# Antibody replacements against a Bacillales DUF1832 protein

The surface covered by this antibody Fv was built mainly from helices and loops, with charged and polar side chains mixed among hydrophobic ones. It belonged to a DUF1832 domain-containing protein from Bacillales. All structures and binding effects described here came from prediction, and none from experiment.

Target sequence: MSNRRMNLSEEGKKILDLIVEILEVERPMAVKVALAKGISVSNGPVLETFSNSKNKWTIPDNIIKDKEYLLFKHLILNEVQKPLDEEHLHQHMLLFIEKGLHTLKHEYEGKTSLEDFRLSIL

Starting Fv: VH: QVQLQQSGAELSKPGASVKMSCKASGYTFTTDAMHWIKQRPGQGLEWIGYINPRSGDTEYNQNFKDKATLTADKSSSTAYMELSSLTSEDSAVYYCARPDFGGGYWGQGTTLTVSS VL: DIQLTQSPSSLAVSAGDNVTMSCKSSQSLLNDDLGINLLAWYQQKPGQSPKLLIYWAIFQFSGVPDRFTGSGSGTDFTLTISRVQVEDLAIYYCHQLLSPFTFGGGTKLEIK

The prefixes H: and L: mark the binder's heavy and light chains, and target residues carry no prefix. Numbering is sequential along each chain. Each design was made from the baseline, the best design up to that point.

## Design 1: tyrosine in place of H:Thr31, arginine in place of H:Asn52

This variant, set against the starting baseline, was a stronger predicted binder. In CDR-H1, H:Thr31 had only grazed Val41 and Lys99. The larger tyrosine packed against Val41, Thr103 and Glu107, hydrogen-bonded to Glu107, and made a backbone hydrogen bond with Lys99. In CDR-H2, H:Asn52 had lacked a steady partner, whereas arginine formed a salt bridge with Glu48. Longer reach plausibly helped at either site, and both replacements were carried forward.

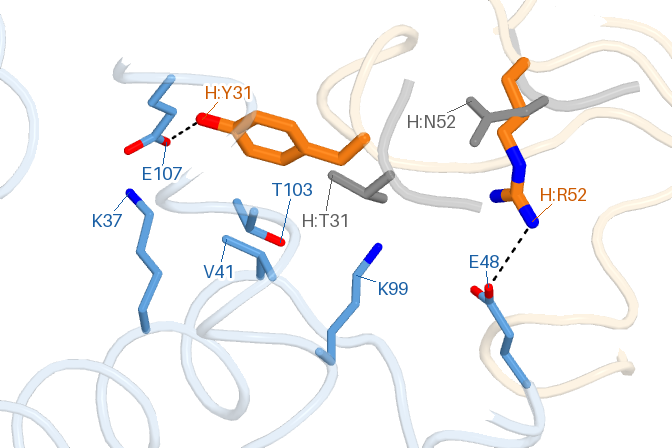
Tyrosine in place of H:Thr31 and arginine in place of H:Asn52, with old side chains gray, new ones orange, and target residues including Val41, Glu48 and Glu107 blue. Dashes in these pictures mark polar contacts in a single prediction; the text goes by what most predictions agree on, which may be fewer bonds.

## Design 2: isoleucine in place of H:Pro99

With isoleucine at this CDR-H3 position, predicted binding stayed about level. Both residues merely brushed Leu47, so the branched side chain apparently found little to grip. The baseline kept proline.

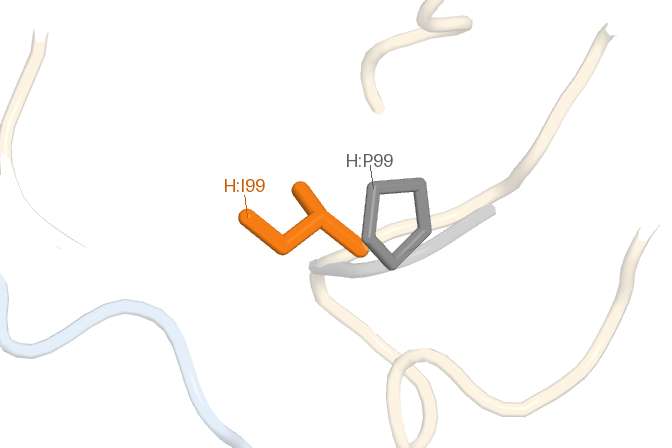
Isoleucine in place of H:Pro99, with no target residue near enough to draw.

## Design 3: tryptophan in place of L:Tyr55, histidine in place of L:Trp56

What this pair did was sharply reduce predicted binding. The framework residue L:Tyr55 had rested against Pro45, Leu47 and His92 and hydrogen-bonded to Lys82 and His92. Its CDR-L2 neighbor L:Trp56 had covered Leu47, Gln91, His92 and Leu95.

The variant could not be placed reliably on the target, so its contacts were unknown. A bulkier ring at the first position and a smaller, more polar one at the second may have spoiled the fit. Neither was kept.

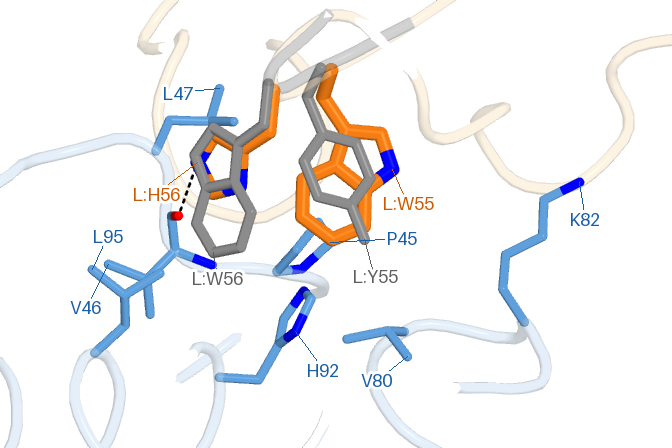
Tryptophan in place of L:Tyr55 and histidine in place of L:Trp56, with Pro45, Leu47, Lys82, His92 and Leu95.

## Design 4: isoleucine in place of H:Phe101

The isoleucine variant was predicted to bind about as well as the baseline. This CDR-H3 position still touched Lys99 and traded Val46 for Ser42, suggesting that an aromatic ring was dispensable here. The baseline was unchanged.

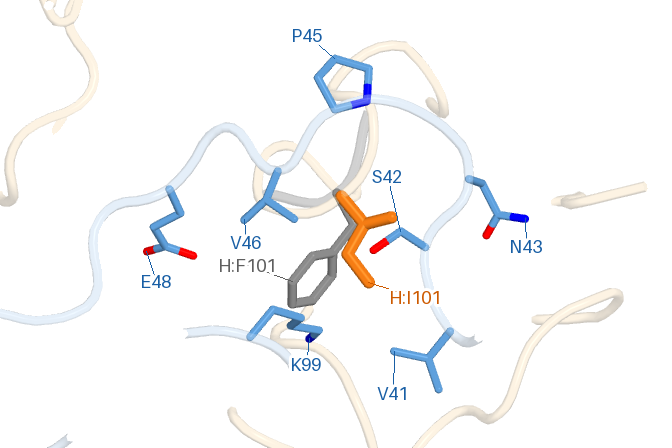
Isoleucine in place of H:Phe101, near Ser42, Val46 and Lys99.

## Design 5: isoleucine in place of L:Phe59

With this CDR-L2 replacement, computed binding held roughly steady. Phenylalanine had lain against Leu84, His88 and His92, while isoleucine reached only His88. Elsewhere, losses included the contact of H:Tyr31 with Val41, and gains included a salt bridge from H:Arg54 to Glu109. These shifts may have offset one another. Phenylalanine stayed.

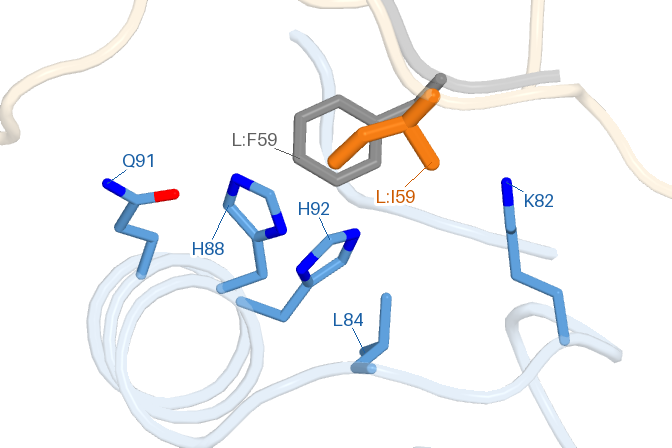
Isoleucine in place of L:Phe59, beside Leu84, His88 and His92.

## Design 6: lysine in place of H:Tyr31, aspartate in place of L:Leu34, methionine in place of L:Trp56

Together, these replacements reduced predicted binding. Of the tyrosine's partners, lysine retained only Thr103. In CDR-L1, L:Leu34 had touched Leu94 and Leu95 and made a backbone hydrogen bond with Gln91, but aspartate kept only Leu94. Methionine preserved just the Leu95 contact of the tryptophan.

The salt bridges from H:Asp32 to Lys99 and from H:Arg52 to Glu48 also disappeared. Lost aromatic surface and a charge beside leucines were both plausible costs, although no single cause was isolated. The baseline stood.

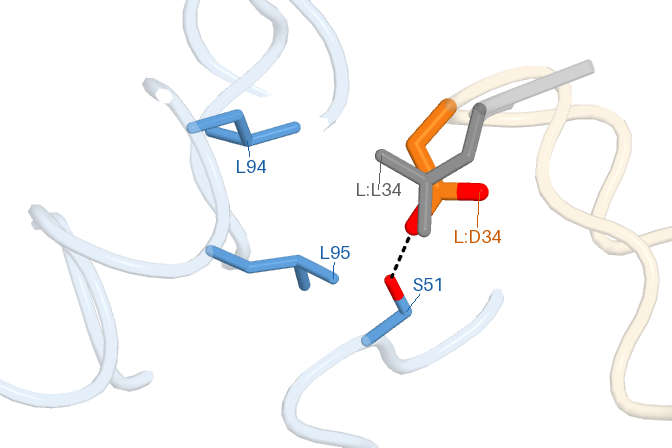
Aspartate in place of L:Leu34, near Ser51, Leu94 and Leu95.

## Design 7: tyrosine in place of each of H:Arg54, H:Phe101 and L:Leu34

Set against the baseline, this variant was a stronger predicted binder. H:Tyr54 in CDR-H2 leaned on His106 as arginine had, and H:Tyr101 retained Val46 and Lys99. L:Tyr34 gave up the backbone bond with Gln91 but kept Leu94 and Leu95, reached Thr49, Ser51 and Glu98, and hydrogen-bonded to Glu98.

A ring tipped with a hydroxyl suits a hydrophobic patch with a polar rim. That made L:Tyr34 a plausible contributor, though it was never tested alone. All three tyrosines entered the baseline.

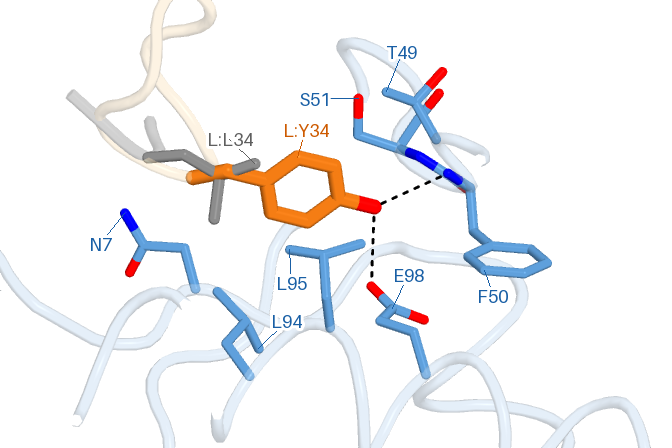
Tyrosine in place of L:Leu34, among Thr49, Ser51, Leu94, Leu95 and Glu98.

## Design 8: phenylalanine in place of H:Tyr105, glutamate in place of L:Asp33

With this pair in place, modelled binding stayed about level. Either ring at the CDR-H3 position only skimmed Asn43. In CDR-L1, glutamate still touched Lys56 but lost aspartate's salt bridge to it and hydrogen bond to Ser51. Those bonds perhaps contributed little, or a regained backbone hydrogen bond between H:Gly102 and Pro45 compensated. Neither replacement was adopted.

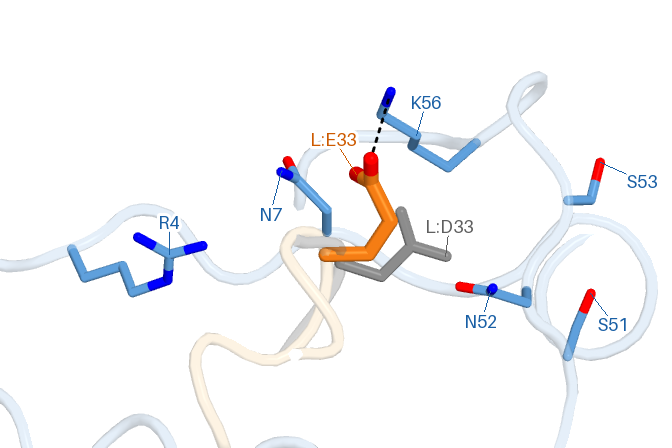
Glutamate in place of L:Asp33, near Ser51 and Lys56.

## Design 9: leucine in place of L:Ile36, tyrosine in place of L:Phe59

The effect of these replacements was to lower predicted binding. Leucine in CDR-L1 met Gln91 as isoleucine had. Tyrosine retained Leu84, His88 and His92 and added a hydrogen bond to Gln91, while L:Tyr55 lost its bond to Lys82. This exchange did not clearly explain the decline. The pair was dropped.

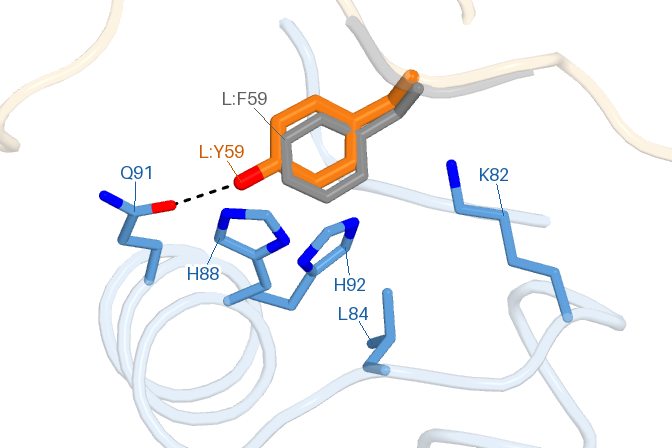
Tyrosine in place of L:Phe59, with Leu84, His88, Gln91 and His92.

## Design 10: arginine in place of H:Tyr54, glutamate in place of L:Ile36

Compared with the baseline, this variant was a far weaker predicted binder. The two positions kept their respective partners, His106 and Gln91, but the light chain's polar contacts rearranged. L:Gly35 lost its backbone bond with Gln91, and L:Tyr55 its hydrogen bond to Lys82, although other bonds formed to both target residues.

Since earlier baselines had accommodated H:Arg54, suspicion fell on the glutamate, whose charge would be costly to shield from water. The design did not separate the two effects, and both replacements were discarded.

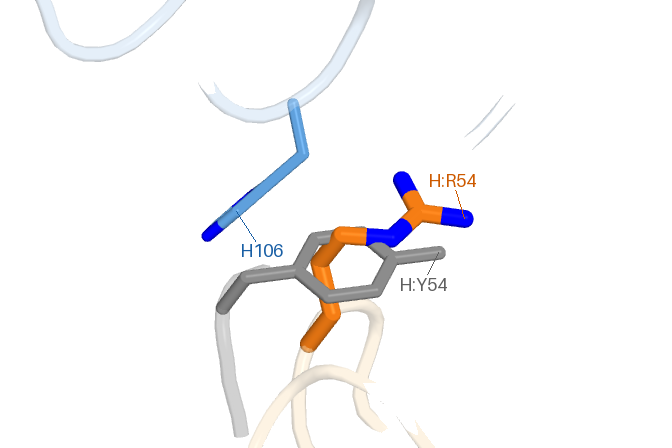
Arginine in place of H:Tyr54, beside His106.

## Design 11: isoleucine in place of L:Asp33

With isoleucine here, predicted binding rose. Aspartate's bond to Ser51 and salt bridge with Lys56 gave way to packing against Asn7, Leu8, Ser9, Asn55 and Lys56, plus a backbone hydrogen bond with Asn7. Exposed salt bridges compete with water, so a close fit against the target's strands was probably worth more. Glutamate, which had made no such fit, had brought no gain in its paired design. Isoleucine joined the baseline.

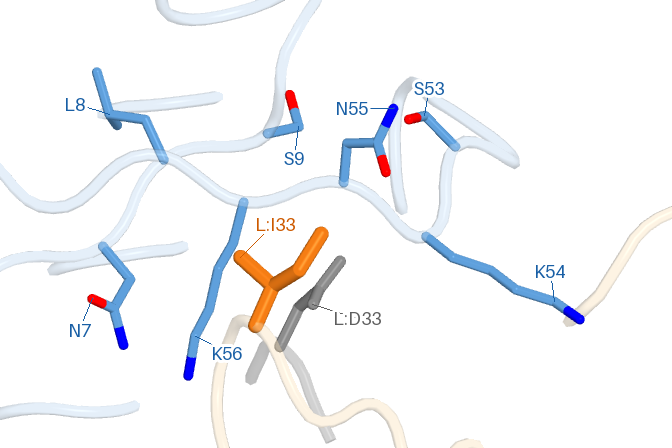
Isoleucine in place of L:Asp33, with Asn7, Leu8, Ser9, Asn55 and Lys56.

## Design 12: alanine in place of H:Arg52, methionine in place of L:Tyr55

What these replacements did was cut predicted binding severely. Arginine had paired with Glu48, and tyrosine had contacted Pro45, Leu47 and His92, hydrogen-bonding to the histidine. No dependable arrangement of the new complex emerged. Alanine lacks the charge and methionine the ring and hydroxyl, so either loss could have mattered. The baseline was retained.

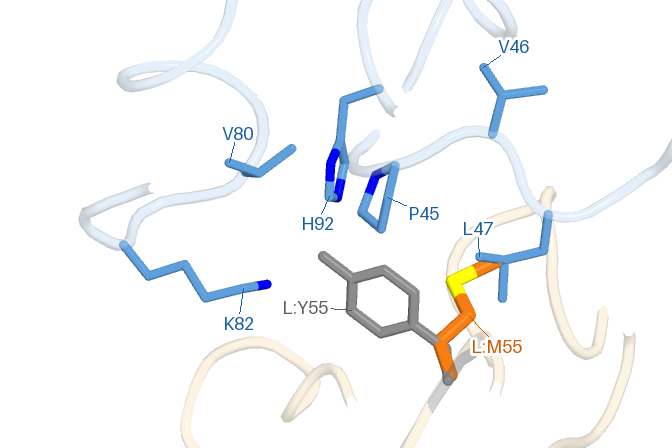
Methionine in place of L:Tyr55, overlaid on the earlier design's pose near Pro45, Leu47 and His92.

## Design 13: arginine in place of H:Gly102, isoleucine in place of L:Tyr55

This variant was predicted to be a much weaker binder than the baseline. In CDR-H3, glycine had scarcely reached Leu47, while arginine hydrogen-bonded to Gln81. Isoleucine kept Pro45 and Leu47 but lost His92 entirely, and L:Phe59 lost His88.

Every design lacking L:Tyr55 had fared far worse, which suggested a need for that residue, though each carried a second replacement. Neither change was kept.

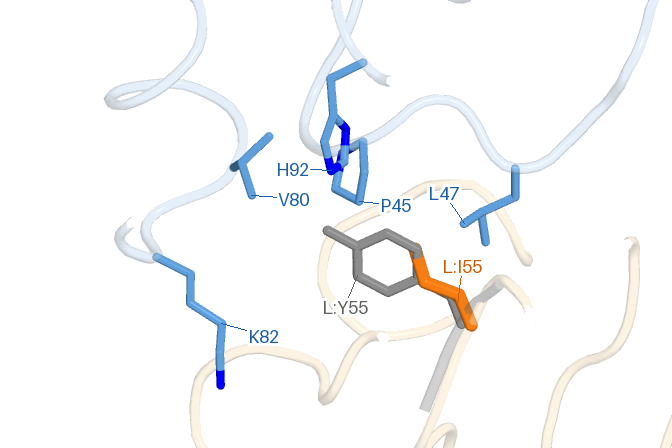
Isoleucine in place of L:Tyr55, near Pro45, Leu47 and His92.

## Design 14: tyrosine in place of L:Phe61

With tyrosine at this CDR-L2 position, expected binding remained about the same. A glancing contact with Pro45 became firmer, apparently with little benefit. The baseline kept phenylalanine.

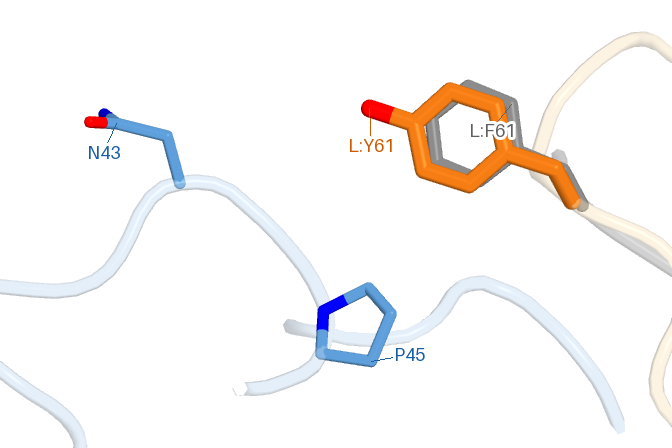
Tyrosine in place of L:Phe61, beside Asn43 and Pro45.

## The final design

Design 11 was the best overall, with a confidently modelled interface and far better predicted binding than the start. Its replacements were H:Tyr31, H:Arg52, H:Tyr54, H:Tyr101, L:Ile33 and L:Tyr34.

Final Fv: VH: QVQLQQSGAELSKPGASVKMSCKASGYTFTYDAMHWIKQRPGQGLEWIGYIRPYSGDTEYNQNFKDKATLTADKSSSTAYMELSSLTSEDSAVYYCARPDYGGGYWGQGTTLTVSS VL: DIQLTQSPSSLAVSAGDNVTMSCKSSQSLLNDIYGINLLAWYQQKPGQSPKLLIYWAIFQFSGVPDRFTGSGSGTDFTLTISRVQVEDLAIYYCHQLLSPFTFGGGTKLEIK

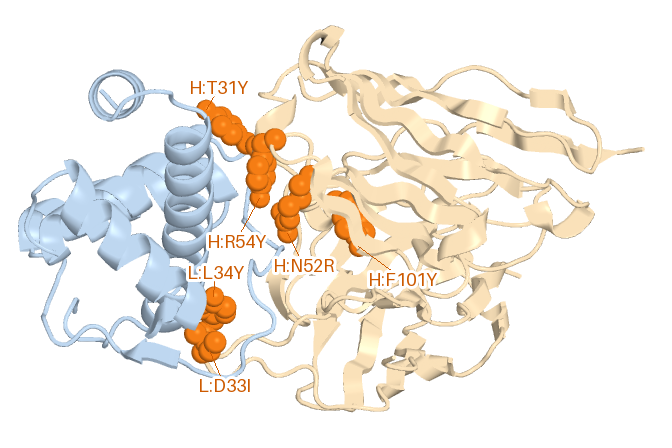
The final complex, with the target pale blue, the binder pale orange, and side chains that differ from the start as orange spheres.

## What the target wanted from a binder

The predictions favored a light-chain aromatic core, with L:Tyr55 and L:Trp56 over Pro45, Leu47, His92 and Leu95. In CDR-L1 they favored tyrosine at L:34, spanning the leucines and Glu98, and isoleucine at L:36 against Gln91. Hydrophobic L:Ile33 against the strands was the only gain traced to a single replacement.

On the heavy chain, the favored designs placed tyrosines at H:31 and H:54 near Glu107 and His106, and matched charges through H:Arg52 with Glu48 and H:Asp32 with Lys99. The hydrophobic or aromatic alternatives tried at H:99, H:101, H:105 and L:61 appeared to be tolerated.

The predictions argued against combinations that replaced L:Tyr55, shrank L:Trp56, or put an acid at L:34 or L:36. Even the conservative pairing of L:Leu36 with L:Tyr59 was disfavored, despite the tyrosine's new hydrogen bond.